Side-chain edits in a minibinder against leucoanthocyanidin dioxygenase

The target is the Fe2OG dioxygenase domain of leucoanthocyanidin dioxygenase from Vitis vinifera.

Target sequence: MEELLLQKKINYYPKCPQPELALGVEAHTDVSALTFILHNMVPGLQLFYEGKWVTAKCVPNSIIMHIGDTIEILSNGKYKSILHRGLVNKEKVRISWAVFCEP

Starting binder sequence: GYEHYVFALPIKRKVKESEFPSLAEKLFGGIQGALKIELELYEYKSGSLIAEAKIIFLPNVSEKEKDDIIKIIYNRMMKVLNQ

Folding the sequences together gives this model.
């Protein structure tokens, strides 16, 4: 029986000479209830908020948390799942990692 | 969107979050021709551990270059995650 216990994700973004190419990577929401995101202090996480893409700031020793699809469904839409995407950097490798939490 | 390649393999060890930055460099460091590389780590109640890699390629990477990138990442994952 293949019941999932834990899922983790590492996002690795090589240096990119044409950073605008990253806009072709599909924006998405997470299926999870909550997603916790850590980073290597290179900014590039964008969240879609009130019709605009906003770049999350890298605060030292911080963890970013956002709501996934499961809580949106369980709350009957009261809390919205966060549409997000990753940008690349011309000069720096960007690394982020996520832990996906269920209720 | 961009072309991508996905593969998965069983692995023999769990990976702690504290290892993730160094692991990312070991597996993916120096790779050219990718916009993004995603590593997913699944742990099942059975004790099975699966690593899945998704490689999103830059638009002008040749088929030969794609194959080379895939082989490099696969071999690194076998070496690092299946010690």
């Amino acid at each position: 029986m293949e019941e999932l216990l834990l899922q983790k994700k590492i996002n690795y973004y090589p240096k990119c000479p044409q950073p605008e190419l990253a806009l072709g990577v599909e924006a998405h929401t997470d299926v999870s209830a909550l997603t916790f995101i850590l980073h290597n202090m290179v900014p590039g996480l964008q969240l879609f908020y009130e019709g605009k893409w906003v770049t999350a700031k890298c605060v030292p020793n911080s963890i970013i948390m956002h709501i996934g699809d499961t809580i949106e469904i369980l709350s009957n839409g009261k809390y919205k799942s966060i549409l997000h995407r990753g940008l690349v950097n011309k000069e720096k490798v960007r690394i982020s990692w996520a832990v996906f939490c269920e209720p | 969107g961009y072309e991508h390649y996905v593969f998965a393999l069983p692995i023999k060890r769990k990976v702690k979050e504290s290892e993730f930055p160094s692991l990312a460099e070991k597996l993916f460091g120096g790779i050219q021709g990718a916009l993004k590389i995603e590593l997913e780590l699944y742990e099942y109640k059975s004790g099975s551990l699966i690593a899945e890699a998704k490689i999103i390629f830059l638009p002008n990477v040749s088929e030969k270059e794609k194959d080379d990138i895939i082989k490099i990442i696969y071999n690194r994952m076998m070496k690092v995650l299946n010690q």

All structures and binding outcomes described here are computational predictions, and none has been measured.

The first variant carries Y2Q and is predicted to bind far more weakly than the starting design, which serves as the baseline. Binder Tyr2 lies in a loop and hydrogen bonds to the backbone of target Leu21. Glutamine can also donate a hydrogen bond, but it is shorter and may not reach. The variant cannot be placed reliably on the target, so this explanation is tentative.

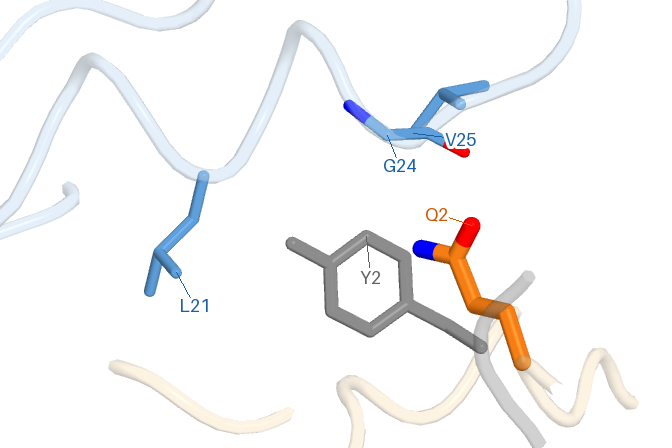
Y2Q overlaid on the baseline pose near target Leu21, Gly24 and Val25, with the old side chain gray, the new one orange and target residues blue. Throughout, dashed lines are the polar contacts of just the one model drawn; the description keeps to bonds found in a majority of the models.

K36Y, in the binder's second strand, leaves predicted affinity about the same. Lys36 hydrogen bonds to target Asn11 and rests against Asn11 and Tyr13. Tyrosine keeps these contacts and also reaches target Gly24 and Val25, but a hydrogen bond and a salt bridge disappear elsewhere, perhaps cancelling the gain. The baseline keeps lysine.

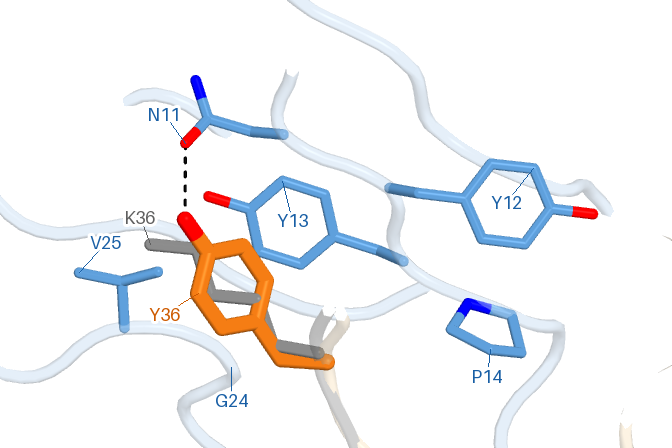
K36Y with target Asn11, Tyr13, Gly24 and Val25.

With L41I, predicted affinity falls steeply, and the edit is dropped. The backbone of binder Leu41 hydrogen bonds to that of target Lys8, helping to pair the second strand with a target strand. Isoleucine branches closer to the backbone and might disturb the fit there, although no dependable model of the complex is available to show it.

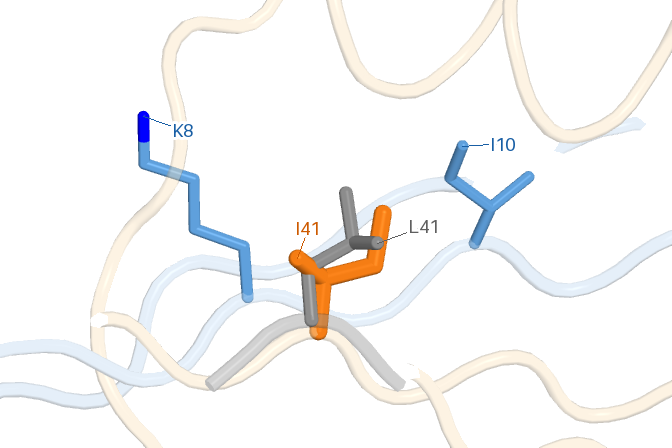
L41I overlaid on the baseline pose beside target Lys8 and Ile10.

G1Q and Y42R together are predicted to bind more tightly, and this variant becomes the baseline. Binder position 1, in a loop, makes no lasting target contact with either side chain. In the second strand, Tyr42 lies against target Leu4 and Gln7, whereas Arg42 keeps only Leu4. Binder Tyr2 gains contact with target Val25, and binder Glu40 shifts its packing from target Lys9 to Gln7, giving up a salt bridge. Arginine may suit the nearby acidic Glu2 and Glu3 of the target, but the effects of the two edits cannot be separated.

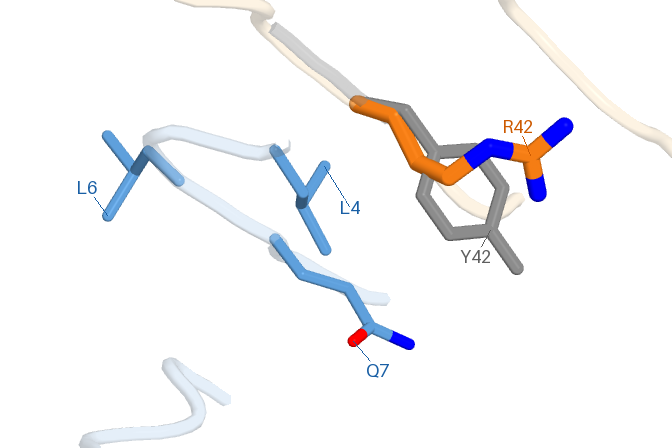
Y42R with target Leu4, Leu6 and Gln7.

The variant combining I31L and K45F is expected to be a much weaker binder, and neither loop edit is kept. Binder Ile31 only grazes target Pro14. Binder Lys45 does more, forming both a backbone hydrogen bond and a salt bridge with target Glu3. Loss of that charge pair is a plausible cause, but the variant has no trustworthy bound structure and either edit could be responsible.

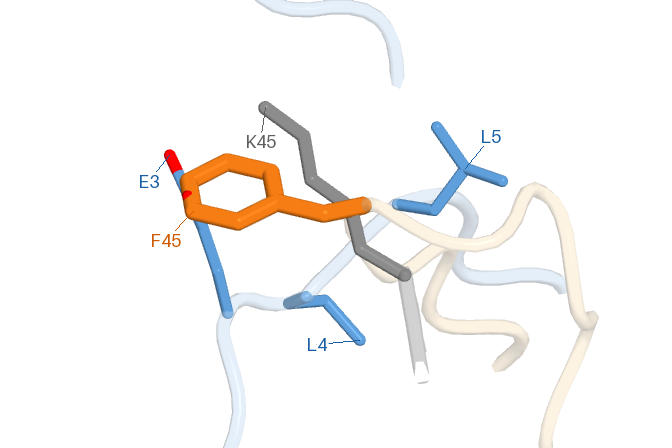
K45F overlaid on the baseline pose near target Glu3, Leu4 and Leu5.

P59L ranks lower than the baseline and is set aside. Binder Pro59, in a loop, sits against target Leu21, while leucine finds no stable contact. Binder Leu35 also loses touch with target Ala22. The rigid proline ring probably holds the loop in a shape that fits this helical patch of the target.

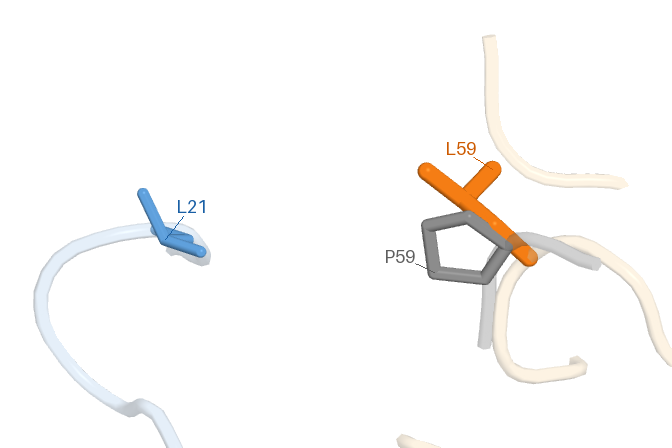
P59L beside target Leu21.

P21V, in the binder's first helix, is predicted to stabilize the complex and joins the baseline. Proline touches target Trp97, whereas valine touches target Asn40. Binder Val15 and Glu17 now meet Trp97, and Glu17 also reaches target Leu38 while losing its salt bridge to target Lys8. Replacing proline restores a backbone amide hydrogen and may let the helix and the preceding loop settle around the tryptophan.

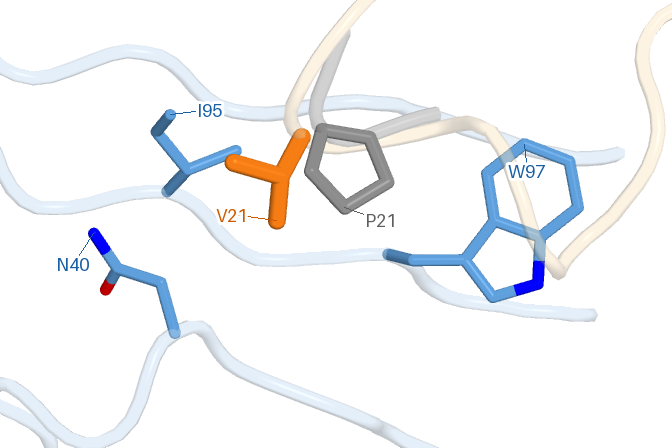
P21V with target Asn40, Ile95 and Trp97.

E17Q ranks about level with the baseline and is not adopted. At this binder loop position, glutamate and glutamine both lie against target Leu38 and Trp97. The two are nearly the same size, and Glu17 has no salt bridge in this baseline, so its charge appears to contribute little.

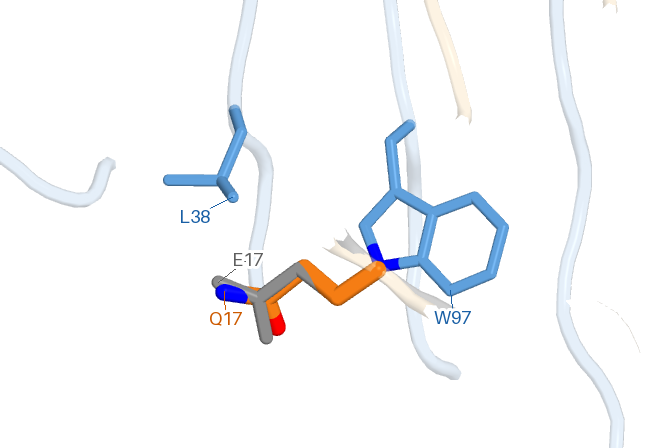
E17Q with target Leu38 and Trp97.

L35F is predicted to destabilize the complex severely, so leucine stays. Binder Leu35, in the second strand, fits against the small target side chains Ala22 and Val25. A rigid phenyl ring may be too bulky for that space, though the variant's position on the target is too uncertain to reveal a particular clash.

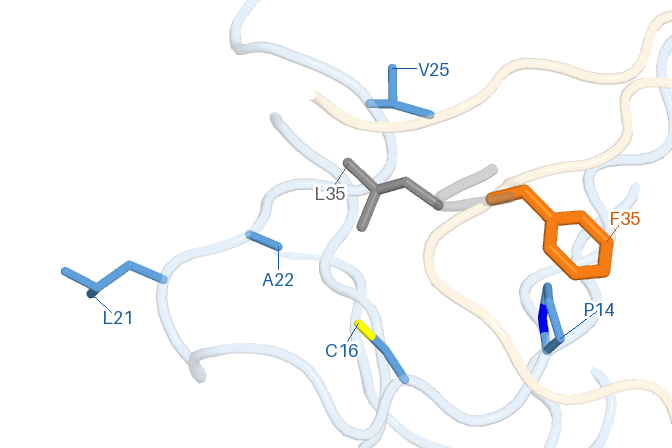
L35F with target Pro14, Cys16, Leu21, Ala22 and Val25.

Predicted affinity falls with F20I, in the first helix, and the baseline is unchanged. Binder Phe20 spans target Ile10, Leu38, His39, Ile95, Ser96 and Trp97, of which isoleucine reaches only Ile10 and Trp97. Binder Val15 and Glu17 also lose packing against the tryptophan. Although some new contacts form, the smaller, branched side chain seems unable to replace the broad face of the ring.

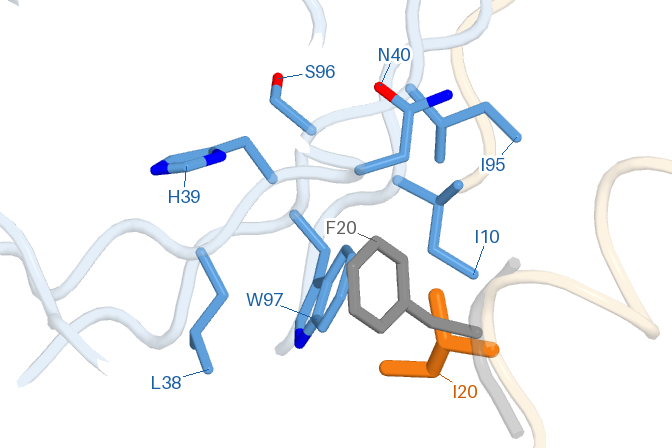
F20I with target Ile10, Leu38, His39, Ile95, Ser96 and Trp97.

Pairing L23V with E43K makes no appreciable difference to predicted binding, and neither edit is carried forward. Binder position 23, in the first helix, only brushes target Ile10 as either residue. In the second strand, Lys43 loses the salt bridge that Glu43 makes with target Lys8, but keeps the backbone hydrogen bonds to target Leu5 and Leu6 and adds packing against Leu5. Backbone pairing may matter more than charge here.

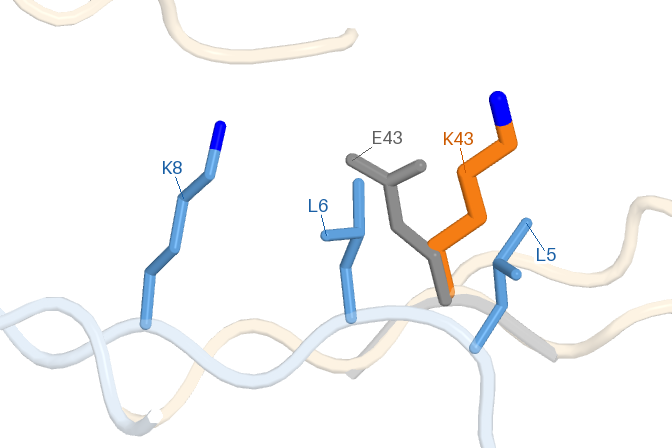
E43K with target Leu5, Leu6 and Lys8.

The Y44Q variant is expected to bind about as well as the baseline, which retains tyrosine. Binder Tyr44, in the second strand, lies along target Glu2, Glu3 and Leu4, while glutamine makes only glancing contact with this segment. The ring's packing against the end of the target chain apparently adds little.

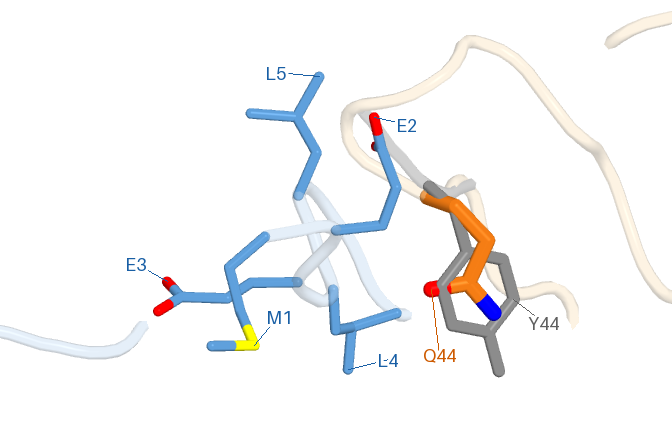
Y44Q with target Glu2, Glu3, Leu4 and Leu5.

With E17D, predicted affinity rises, and the variant becomes the baseline. Binder Glu17 leans on target Leu38 and Trp97. Aspartate, one methylene shorter, stays against Trp97, hydrogen bonds to it and forms a salt bridge with target Lys8. In the helix, binder Leu23 and Ala24 gain contact with target Ile10 as binder Phe20 loses it. Taken with the neutral E17Q result, this suggests that the charge helps when a shorter side chain positions it well.

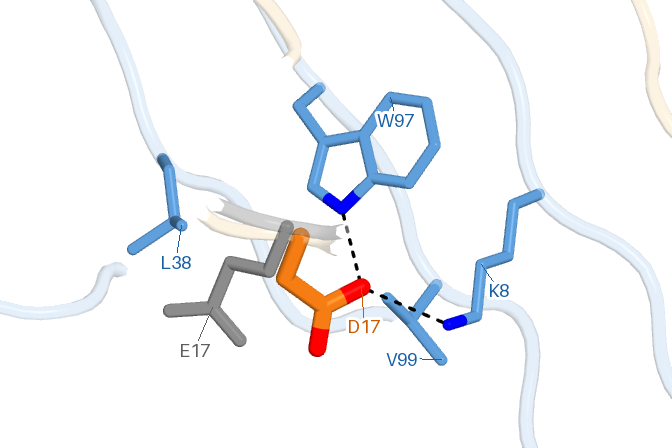
E17D with target Lys8, Leu38, Trp97 and Val99.

E25V, in the first helix, is predicted to bind more weakly and is not kept. Both glutamate and valine make only marginal contact with target Ile95, so the local contacts do not explain the result. Farther away, binder Leu35 and Pro59 both lose contact with target Leu21, which may reflect a shift in how the binder sits.

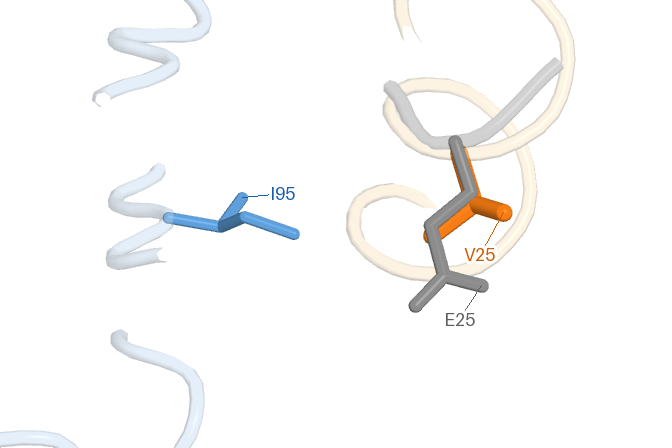
E25V beside target Ile95.

R42F gives what is expected to be a weaker binder, and arginine remains. Phenylalanine keeps the contact with target Leu4 and adds one with Gln7. However, binder Glu40 moves its packing from target Gln7 to Lys9, and binder Lys36 comes close to the like charge of that lysine. Together with the earlier variant containing Y42R, this suggests that position 42 is better served by a flexible, positive side chain than by an aromatic ring.

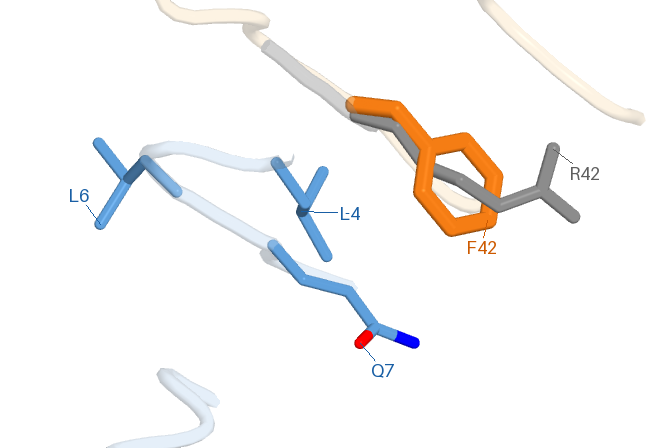
R42F with target Leu4, Leu6 and Gln7.

The combination of E40S and S48H ranks lower, leaving the baseline in place. Binder Glu40, in the second strand, hydrogen bonds to target Gln7 and lies against it, while serine scarcely reaches the target. In the third strand, His48 gains a hydrogen bond and packing with target Glu2, which Ser48 only skims. Contacts with target Leu21 and Gly24 are also lost. The losses may outweigh the gains, but neither edit is tested alone.

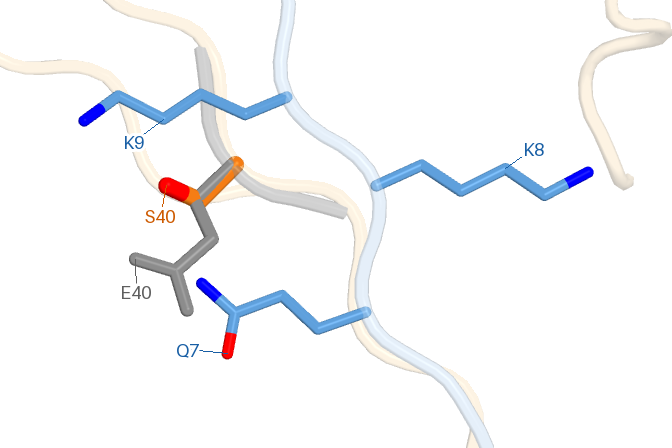
E40S with target Gln7, Lys8 and Lys9.

Y44D is predicted to destabilize the complex and is discarded. Binder Tyr44 touches target Glu2 and Leu4 in this baseline, whereas aspartate holds no persistent contact. Since glutamine gives up most of the ring's packing without penalty on an earlier baseline, the likelier cause is repulsion between aspartate and target Glu2 and Glu3.

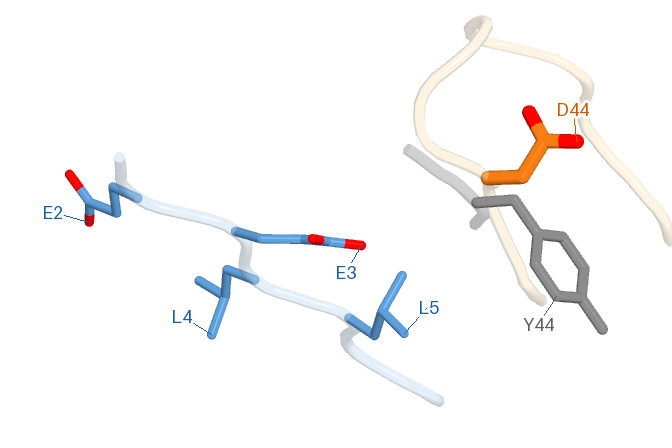
Y44D with target Glu2, Glu3, Leu4 and Leu5.

F20V together with E40S is predicted to bind far more weakly, and neither edit is adopted. Binder Val20 touches target Ile10 and Trp97 but gives up the ring's contacts with Leu38, His39, Ile95 and Ser96. Binder Ser40 again lacks the hydrogen bond to target Gln7, and packing by binder Val15, Leu23 and Ala24 thins out. Shrinking side chains in both the helix and the strand may compound the cost, though each edit's share is unknown.

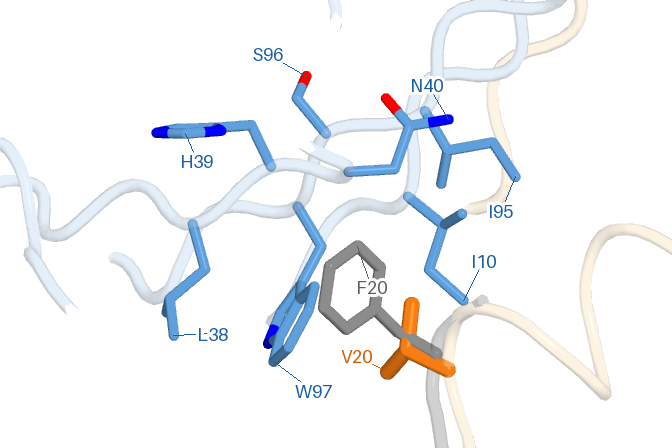
F20V with target Ile10, Leu38, His39, Ile95, Ser96 and Trp97.

The highest-ranking design carries G1Q, E17D, P21V and Y42R, and is predicted to bind far more tightly than the starting design, with a confidently modelled interface.

Final binder sequence: QYEHYVFALPIKRKVKDSEFVSLAEKLFGGIQGALKIELELREYKSGSLIAEAKIIFLPNVSEKEKDDIIKIIYNRMMKVLNQ

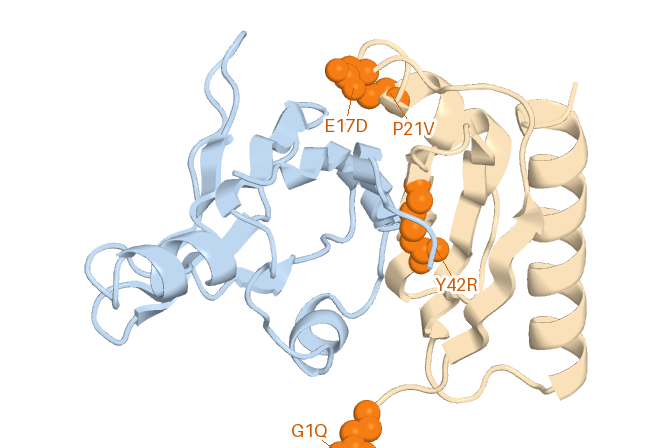
The whole final complex, with the target pale blue, the binder pale orange and the side chains that differ from the start as orange spheres.

For this target, the predictions favor a binder that pairs a strand with the target's N-terminal segment. Binder Ile37, Leu39, Leu41, Glu43 and Lys45 make backbone hydrogen bonds running from target Tyr12 back to Glu3. Along this stretch, leucine is preferred to isoleucine at binder position 41, and arginine to phenylalanine at 42. Binder Glu40 and Lys45 appear worth keeping for their polar contacts with target Gln7 and Glu3, though that evidence comes from paired edits. Binder positions 36, 43 and 44 tolerate some change.

Around target Trp97, the predictions favor a broad aromatic side chain at binder position 20, valine over proline at 21, and a short acidic residue at 17 that reaches both the tryptophan and target Lys8. At the patch from target Leu21 to Val25, they favor keeping binder Tyr2 for its hydrogen bond and Leu35 and Pro59 for their compact nonpolar contacts. The binder changes they disfavor include smaller branched residues at 20, glutamine at 2, phenylalanine at 35, leucine at 59, valine at 25, and a negative charge at 44 beside the target's acidic end.